Side-chain replacements in a minibinder against an archaeal protein

The target is a LexA repressor DNA-binding domain-containing protein from a Candidatus Bathyarchaeota archaeon. The site is a largely helical surface rich in aromatic and aliphatic side chains, with some polar and positively charged residues and a short stretch of strand.

Target sequence: MPENKKIDIEAELKGTTLKTYWYIFKVGKPVGVREIQRSLGLSSPSVALHHLEKLRQLGLLNKDEFGKYFLKEDVKIGVFRFFLKFGKLLLPRFLFYAVFFSSALTLYLIQAFMKGNPIDLFALTFSFAASIISWYETIKIWREKLI

The starting design is a helical minibinder of 94 residues: SIEEKVKAKLLKLALKILEVALAIIATMIKILLAFQEGDEKEEKKYDKKVEKLAKRLFRFYAVAFAAILNYLNGNYEKALKLLEENEEKDAADQ

Predicted structure:
């Protein structure tokens, strides 16, 4: 079930919930509901509790007998690497495609104009479409899943 | 010649597309850093900037494509007009 659980995490781990997770990760020790409320500037303890319980239901946090939340041990290093280096795996992928196709289009134009080569309309249209699609998907992912 | 002027402006626009692409990347990095520091004001500021840069980028692609099509059809005056109007709009928006 790793792919299904990964998809659920990406769907739910955004906005204030993501900020809550990052705070706990940075602190590295159990935190209470009031500490999250104060640290993130949340309007009420109930809002902080909502995000903390969402993270626990996702399997990212445990709760101790004192009501404090802490990172599950088996998730700490793996999730840290996933979100710090490749926190949105699709975002780095589409960003690479966007830059690659933009650069390829520019190089194509430089080569065609400097050497006097005729511009192939099919190659031009494909290069534009690939560039535009890649940037559209990059921006779409950025706006749907992160802050 | 007008043809050479159109080619020069098309290459300039292509390079500006890459410049804006880099600015988007830099701004996304700044959002991640602001998020890590908990600075919600800076997060919103840079998120708005990403939106503005993305709109700017797509306009440049649209203008570049239209200008290149006119250039290929020999309509150098129209291609130049599209490129110059884009430069004027971009300067006014900045």

Every structure and binding effect here is computed, and none is measured. Each variant is made from the baseline, meaning the best design so far, and compared with it.

1. What does E51Q + Y71E do in the binder's second helix? Prediction: the variant comes out behind, and the start remains the baseline. In the starting design, E51 only grazes target R143, while Y71 rests against target F113. The variant has no reliable modelled placement, so its contacts cannot be read. Putting a charge where an aromatic ring met a hydrophobic neighbour may be costly, but neither replacement is tested alone.

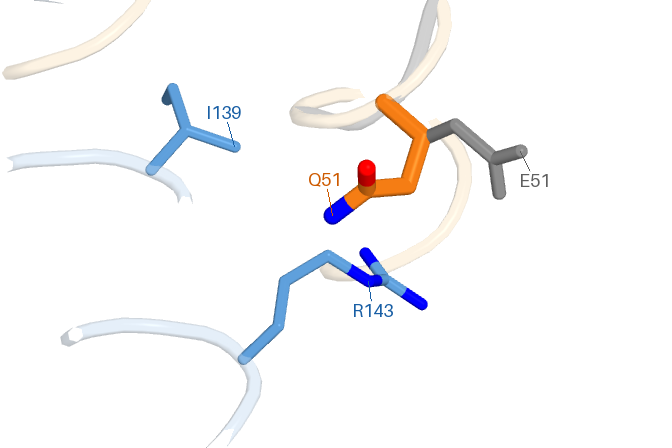
E51Q overlaid on the earlier pose near target I139 and R143, with the old side chain gray, the new one orange and target residues blue. The close-ups each come from a single predicted structure, whose polar contacts are dashed; the text goes by what most predictions agree on, which may be fewer bonds.

2. How does A21S + Y61F fare, adding a hydroxyl to the first helix and removing one from the second? Prediction: affinity is much higher, and this becomes the baseline. Binder S21 lies against target W135, as alanine did. F61 gives up tyrosine's hydrogen bond to target S102, keeps its contacts with target F128, S131, I132 and W135, and adds L105. These mostly nonpolar surroundings may suit a ring without a hydroxyl, although the gain belongs to the pair.

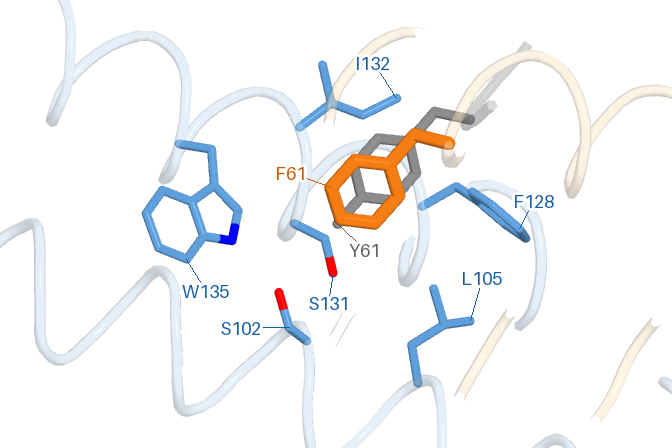
Y61F among target S102, L105, F128, S131, I132 and W135.

3. What happens with M28N alone, in the first helix? Prediction: affinity is far lower, so methionine stays. Binder M28 sits against target W142, whereas the asparagine variant finds no convincing pose. A short polar amide is probably a poor substitute for a flexible hydrophobic chain beside that broad ring.

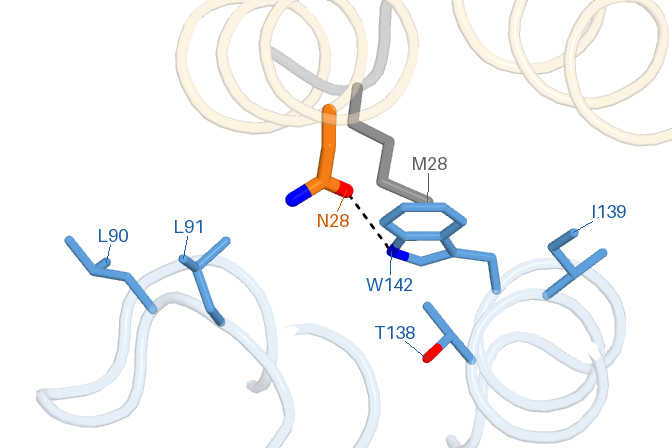
M28N near target L90, L91, T138, I139 and W142.

4. What about F65Y, in the second helix? Prediction: it comes out ahead and is carried forward. Binder F65 touches target L124 and F128. Tyrosine preserves both contacts and also reaches target T125, forming a hydrogen bond. The likely benefit is a new polar partnership that leaves the ring's packing intact.

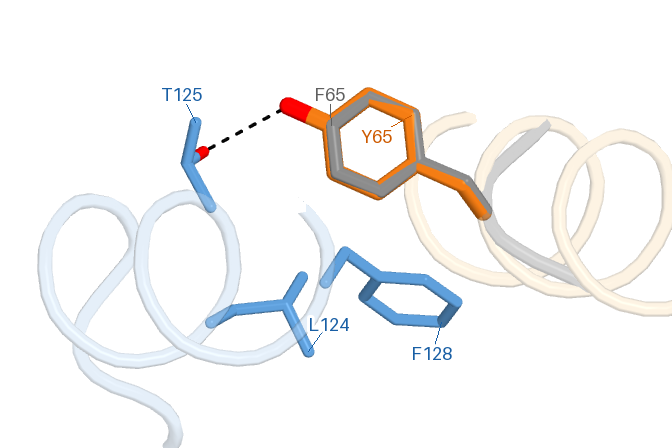
F65Y beside target L124, T125 and F128, with the earlier binder overlaid on the variant's pose.

5. How does I31T + L32N + E51D compare? Prediction: affinity is higher, and all three replacements join the baseline. On the binder's first helix, T31 keeps isoleucine's contact with target W142. L32 had no consistent partner, but N32 meets the target's strand at L89 and hydrogen-bonds to the backbone of L90. On the second helix, D51 forms a salt bridge with target R143, which glutamate only brushed. Binder M28 and I29 also gain contacts with target P92 and L89, and binder Q36 bonds to the backbone of target K88. Both the strand contacts and the charge pairing could contribute.

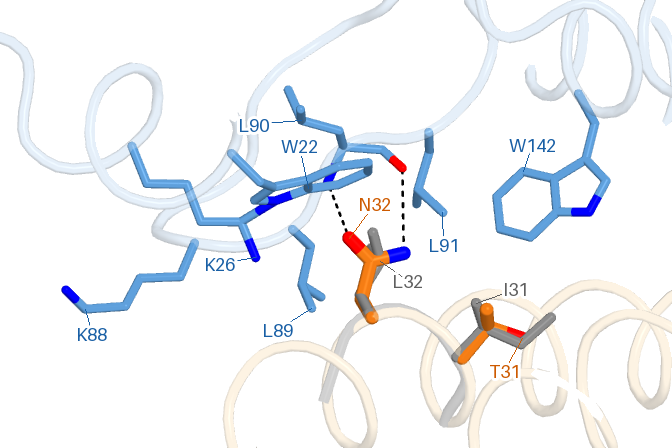
L32N and I31T near target K88, L89, L90, L91 and W142, with the earlier binder overlaid on the variant's pose.

6. What follows from V50M + F61L, both in the second helix? Prediction: affinity is about the same, and the baseline stands. M50 touches target W142 as valine did. L61 keeps target F128 and I132 but loses L105, S131 and W135. Elsewhere, binder F35 gains target Y23, while contacts with target V99, S103 and T106 drop away. The contacts do not explain why these losses cost so little.

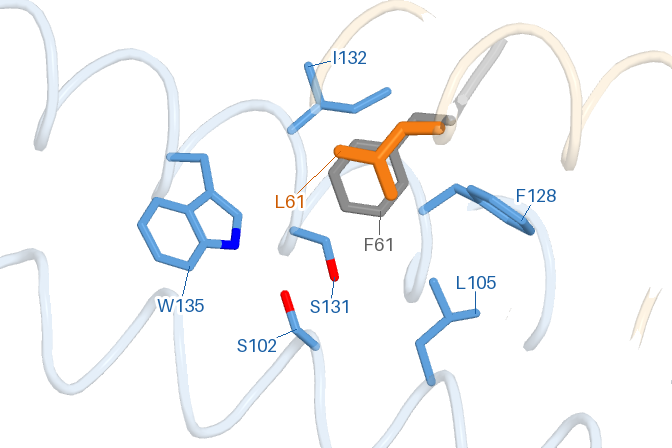
F61L among target S102, L105, F128, S131, I132 and W135.

7. Does Y71F, late in the second helix, make a difference? Prediction: the two designs are roughly level, and tyrosine stays. Either ring rests on target F113, suggesting that this hydroxyl, unlike the one on binder Y65, adds little to the interface.

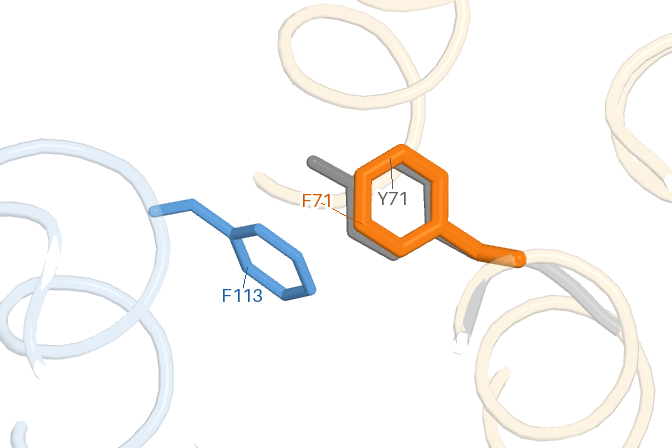
Y71F beside target F113.

8. What is the effect of A64M + L82I? Prediction: there is little change, and neither is kept. In the second helix, A64 touches target F128, and the longer methionine also reaches target L105 and L109. Binder A14 gains packing against target T106, but binder Y65 loses target L124, so gains and losses may cancel. Position 82, in the binder's third helix, has no lasting target contact in either form.

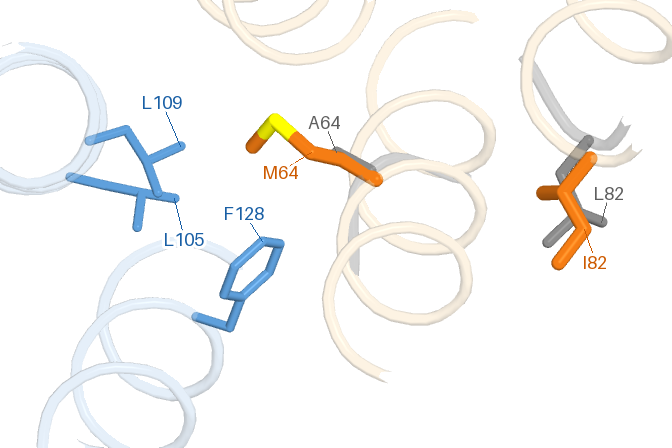
A64M and L82I, shown with target L105, L109 and F128.

9. Where does S21I + I29A + D51Q land? Prediction: it is about even with the baseline, which stays. In the first helix, I21 still touches target W135 and A29 still touches target L89. In the second, neutral Q51 trades the salt bridge to target R143 for a hydrogen bond and packing. Binder F61 gains target S102, while contacts with target P92, S103 and T106 are lost. Each replaced position keeps its partner, which may explain the tolerance.

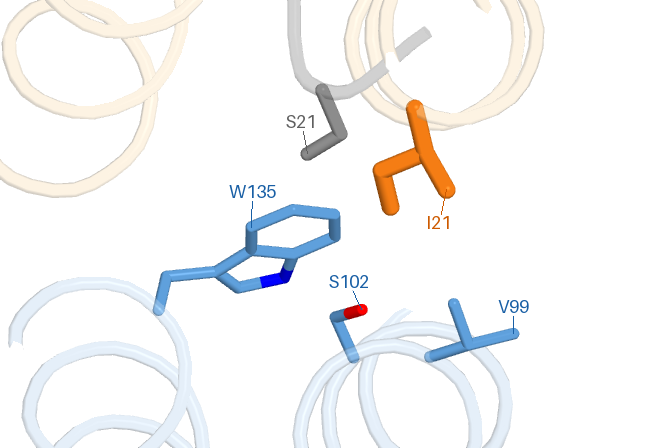
S21I near target V99, S102 and W135.

10. What if L11Q + F35E makes the first helix more polar? Prediction: affinity hardly moves, and the pair is set aside. L11 touches target I110, F113 and M114. Glutamine lets go of M114 but hydrogen-bonds to the backbone of F113. E35 only skims target W22, where phenylalanine lay against target L18 and W22. New packing of binder A14 and L15 against target T106 and I110 may compensate.

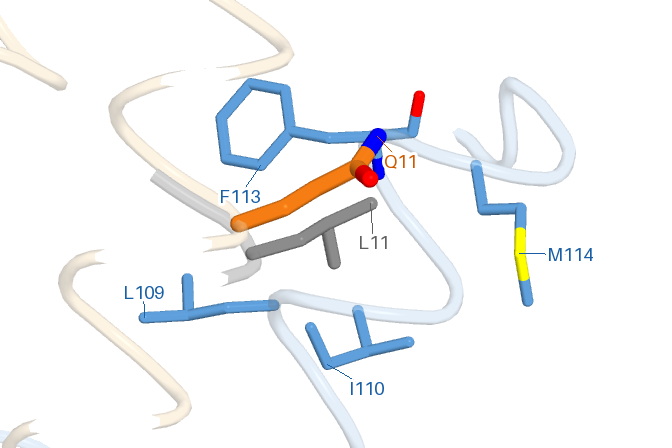
L11Q beside target L109, I110, F113 and M114.

11. How does the first helix respond to L11I + I25P? Prediction: this variant comes out ahead and becomes the baseline. I11 keeps target F113 and M114 but leaves I110, which binder L15 now touches. P25 meets target L95 and V99, as isoleucine did. Binder A14 gains packing against target T106, and binder S21 gains a hydrogen bond to target S102. Proline lacks a backbone NH and often bends or disrupts helices. A small shift might seat this helix better, but proline's share cannot be separated from that of L11I.

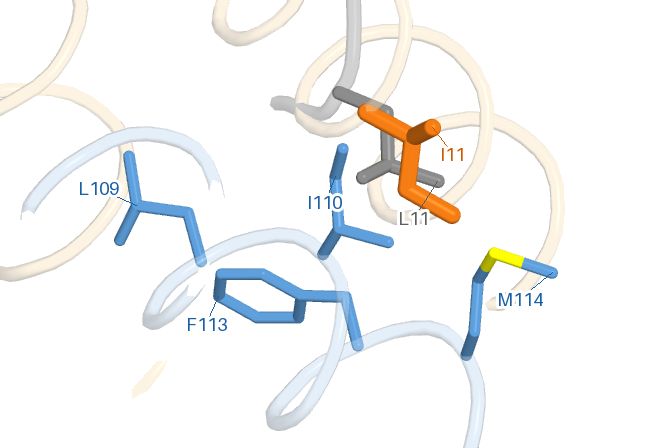
L11I beside target L109, I110, F113 and M114.

12. What comes of F61N + Y65Q, exchanging rings for amides in the second helix? Prediction: affinity is lower, and the baseline keeps its rings. N61 retains target F128 and I132 but loses L105, S131 and W135. Q65 touches only target F128, giving up L124 and the hydrogen-bond partner T125. The bond between binder S21 and target S102 also disappears. The amides probably cover this hydrophobic patch too poorly.

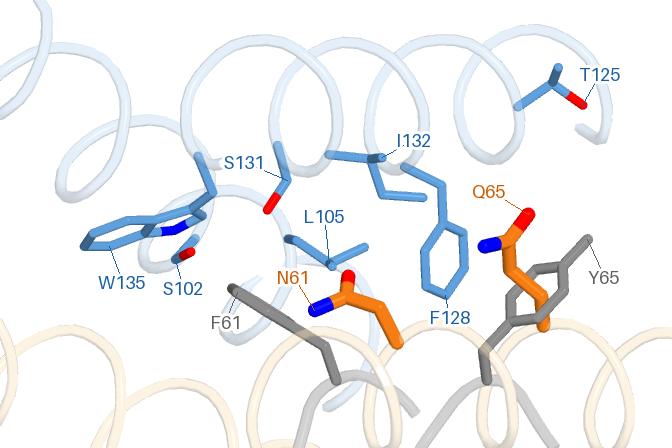
F61N and Y65Q near target L105, T125, F128, I132 and W135.

13. How does M28I + F35Q perform in the first helix? Prediction: it is essentially a tie, so the baseline holds. I28 keeps methionine's contacts with target L95 and W142, though not P92. Q35 swaps packing against target Y23 and K26 for a hydrogen bond to K26 and contact with target I147. Binder N32 loses its packing against target L89. Set beside M28N, this suggests that hydrophobic character matters more at position 28 than methionine's exact shape.

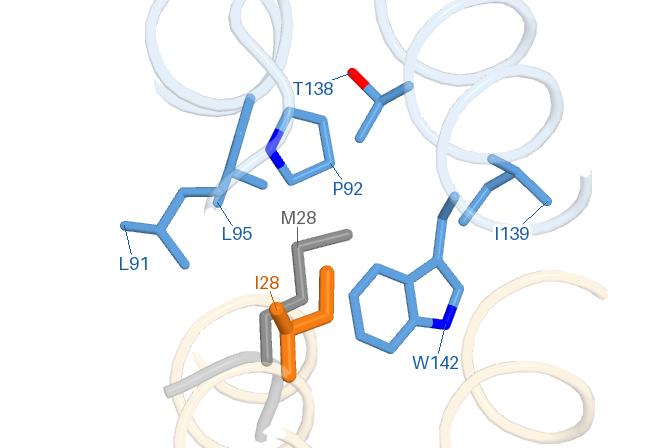
M28I among target L91, P92, L95, T138, I139 and W142.

14. What does A54L do in the second helix? Prediction: affinity is practically unchanged, and alanine stays. A54 touches target I139, and leucine also reaches target W135. Nearby, binder F58 gains target I139 but loses Y136. The added bulk seems to redistribute packing without improving it.

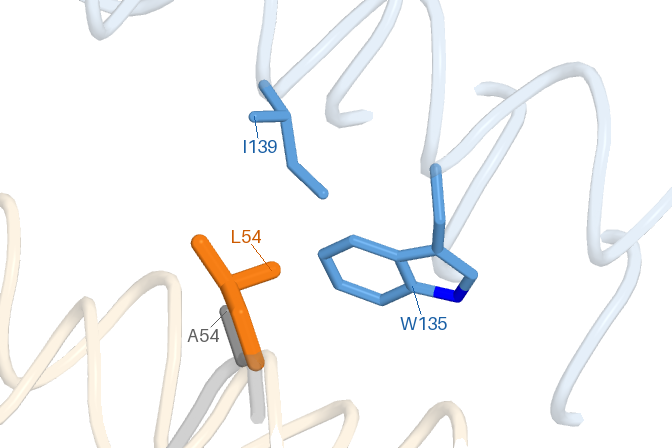
A54L beside target W135 and I139.

15. And I11V + I29V + F35L, all smaller side chains in the first helix? Prediction: the variant finishes about level and is not carried forward. V11 retains target F113 and M114, and V29 retains target L89. L35 keeps target K26 but loses Y23. Smaller hydrophobic groups appear sufficient at these positions.

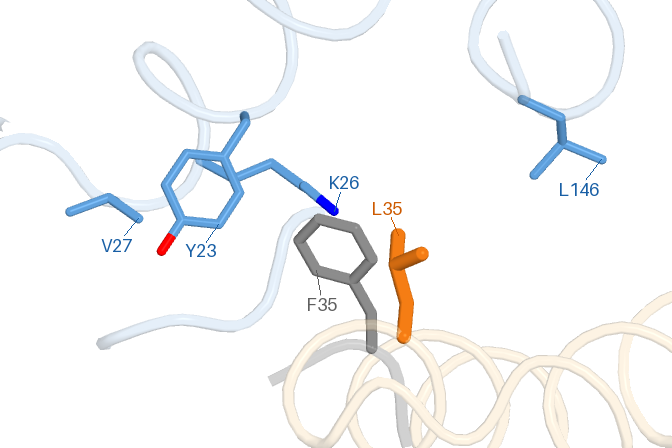
F35L near target Y23, K26, V27 and L146.

16. What does K7L + S21L + M28S do in the same helix? Prediction: it falls far behind, leaving the baseline in place. Beforehand, K7 rests on target F113, S21 bonds to target S102 and touches W135, and M28 contacts target P92, L95 and W142. The variant cannot be placed on the target with confidence. M28S is a plausible cause, since it echoes the small polar M28N, but the other replacements may contribute.

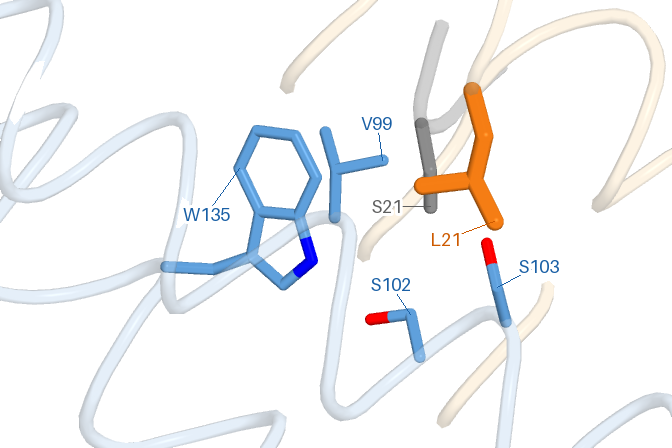
S21L near target V99, S102, S103 and W135.

The best design overall is variant 11: SIEEKVKAKLIKLALKILEVSLAIPATMIKTNLAFQEGDEKEEKKYDKKVDKLAKRLFRFFAVAYAAILNYLNGNYEKALKLLEENEEKDAADQ

It differs from the start by L11I + A21S + I25P + I31T + L32N + E51D + Y61F + F65Y. Its predicted affinity is far higher, and its interface is modelled with confidence.

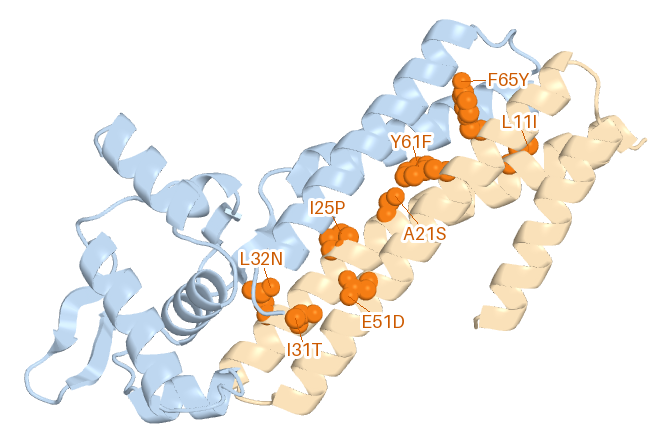
The whole final complex, with the target pale blue, the binder pale orange and side chains that differ from the start as orange spheres.

For this target, the predictions favor two helices presenting a mostly hydrophobic face. Binder F58, F61, Y65 and I68 cover the area around target F128, I132 and W135. Phenylalanine suits position 61, with leucine tolerated in one combination, and tyrosine suits 65, where it can bond to target T125. Binder position 28 calls for a hydrophobic side chain, such as methionine or isoleucine, against target W142. Either tyrosine or phenylalanine serves at 71, beside target F113.

Polar groups appear in the favored designs where they have partners: binder S21 with target S102, and binder N32 and Q36 with the target backbone at L90 and K88. These contacts, like P25, arise in combined replacements, so their individual worth is uncertain. Binder positions 11, 29 and 35 accept several side chains, and extra bulk at 50, 54 or 64 brings no clear predicted gain in the variants tried. The predictions argue against a small polar residue at 28, amides at both 61 and 65, and the pairing E51Q + Y71E.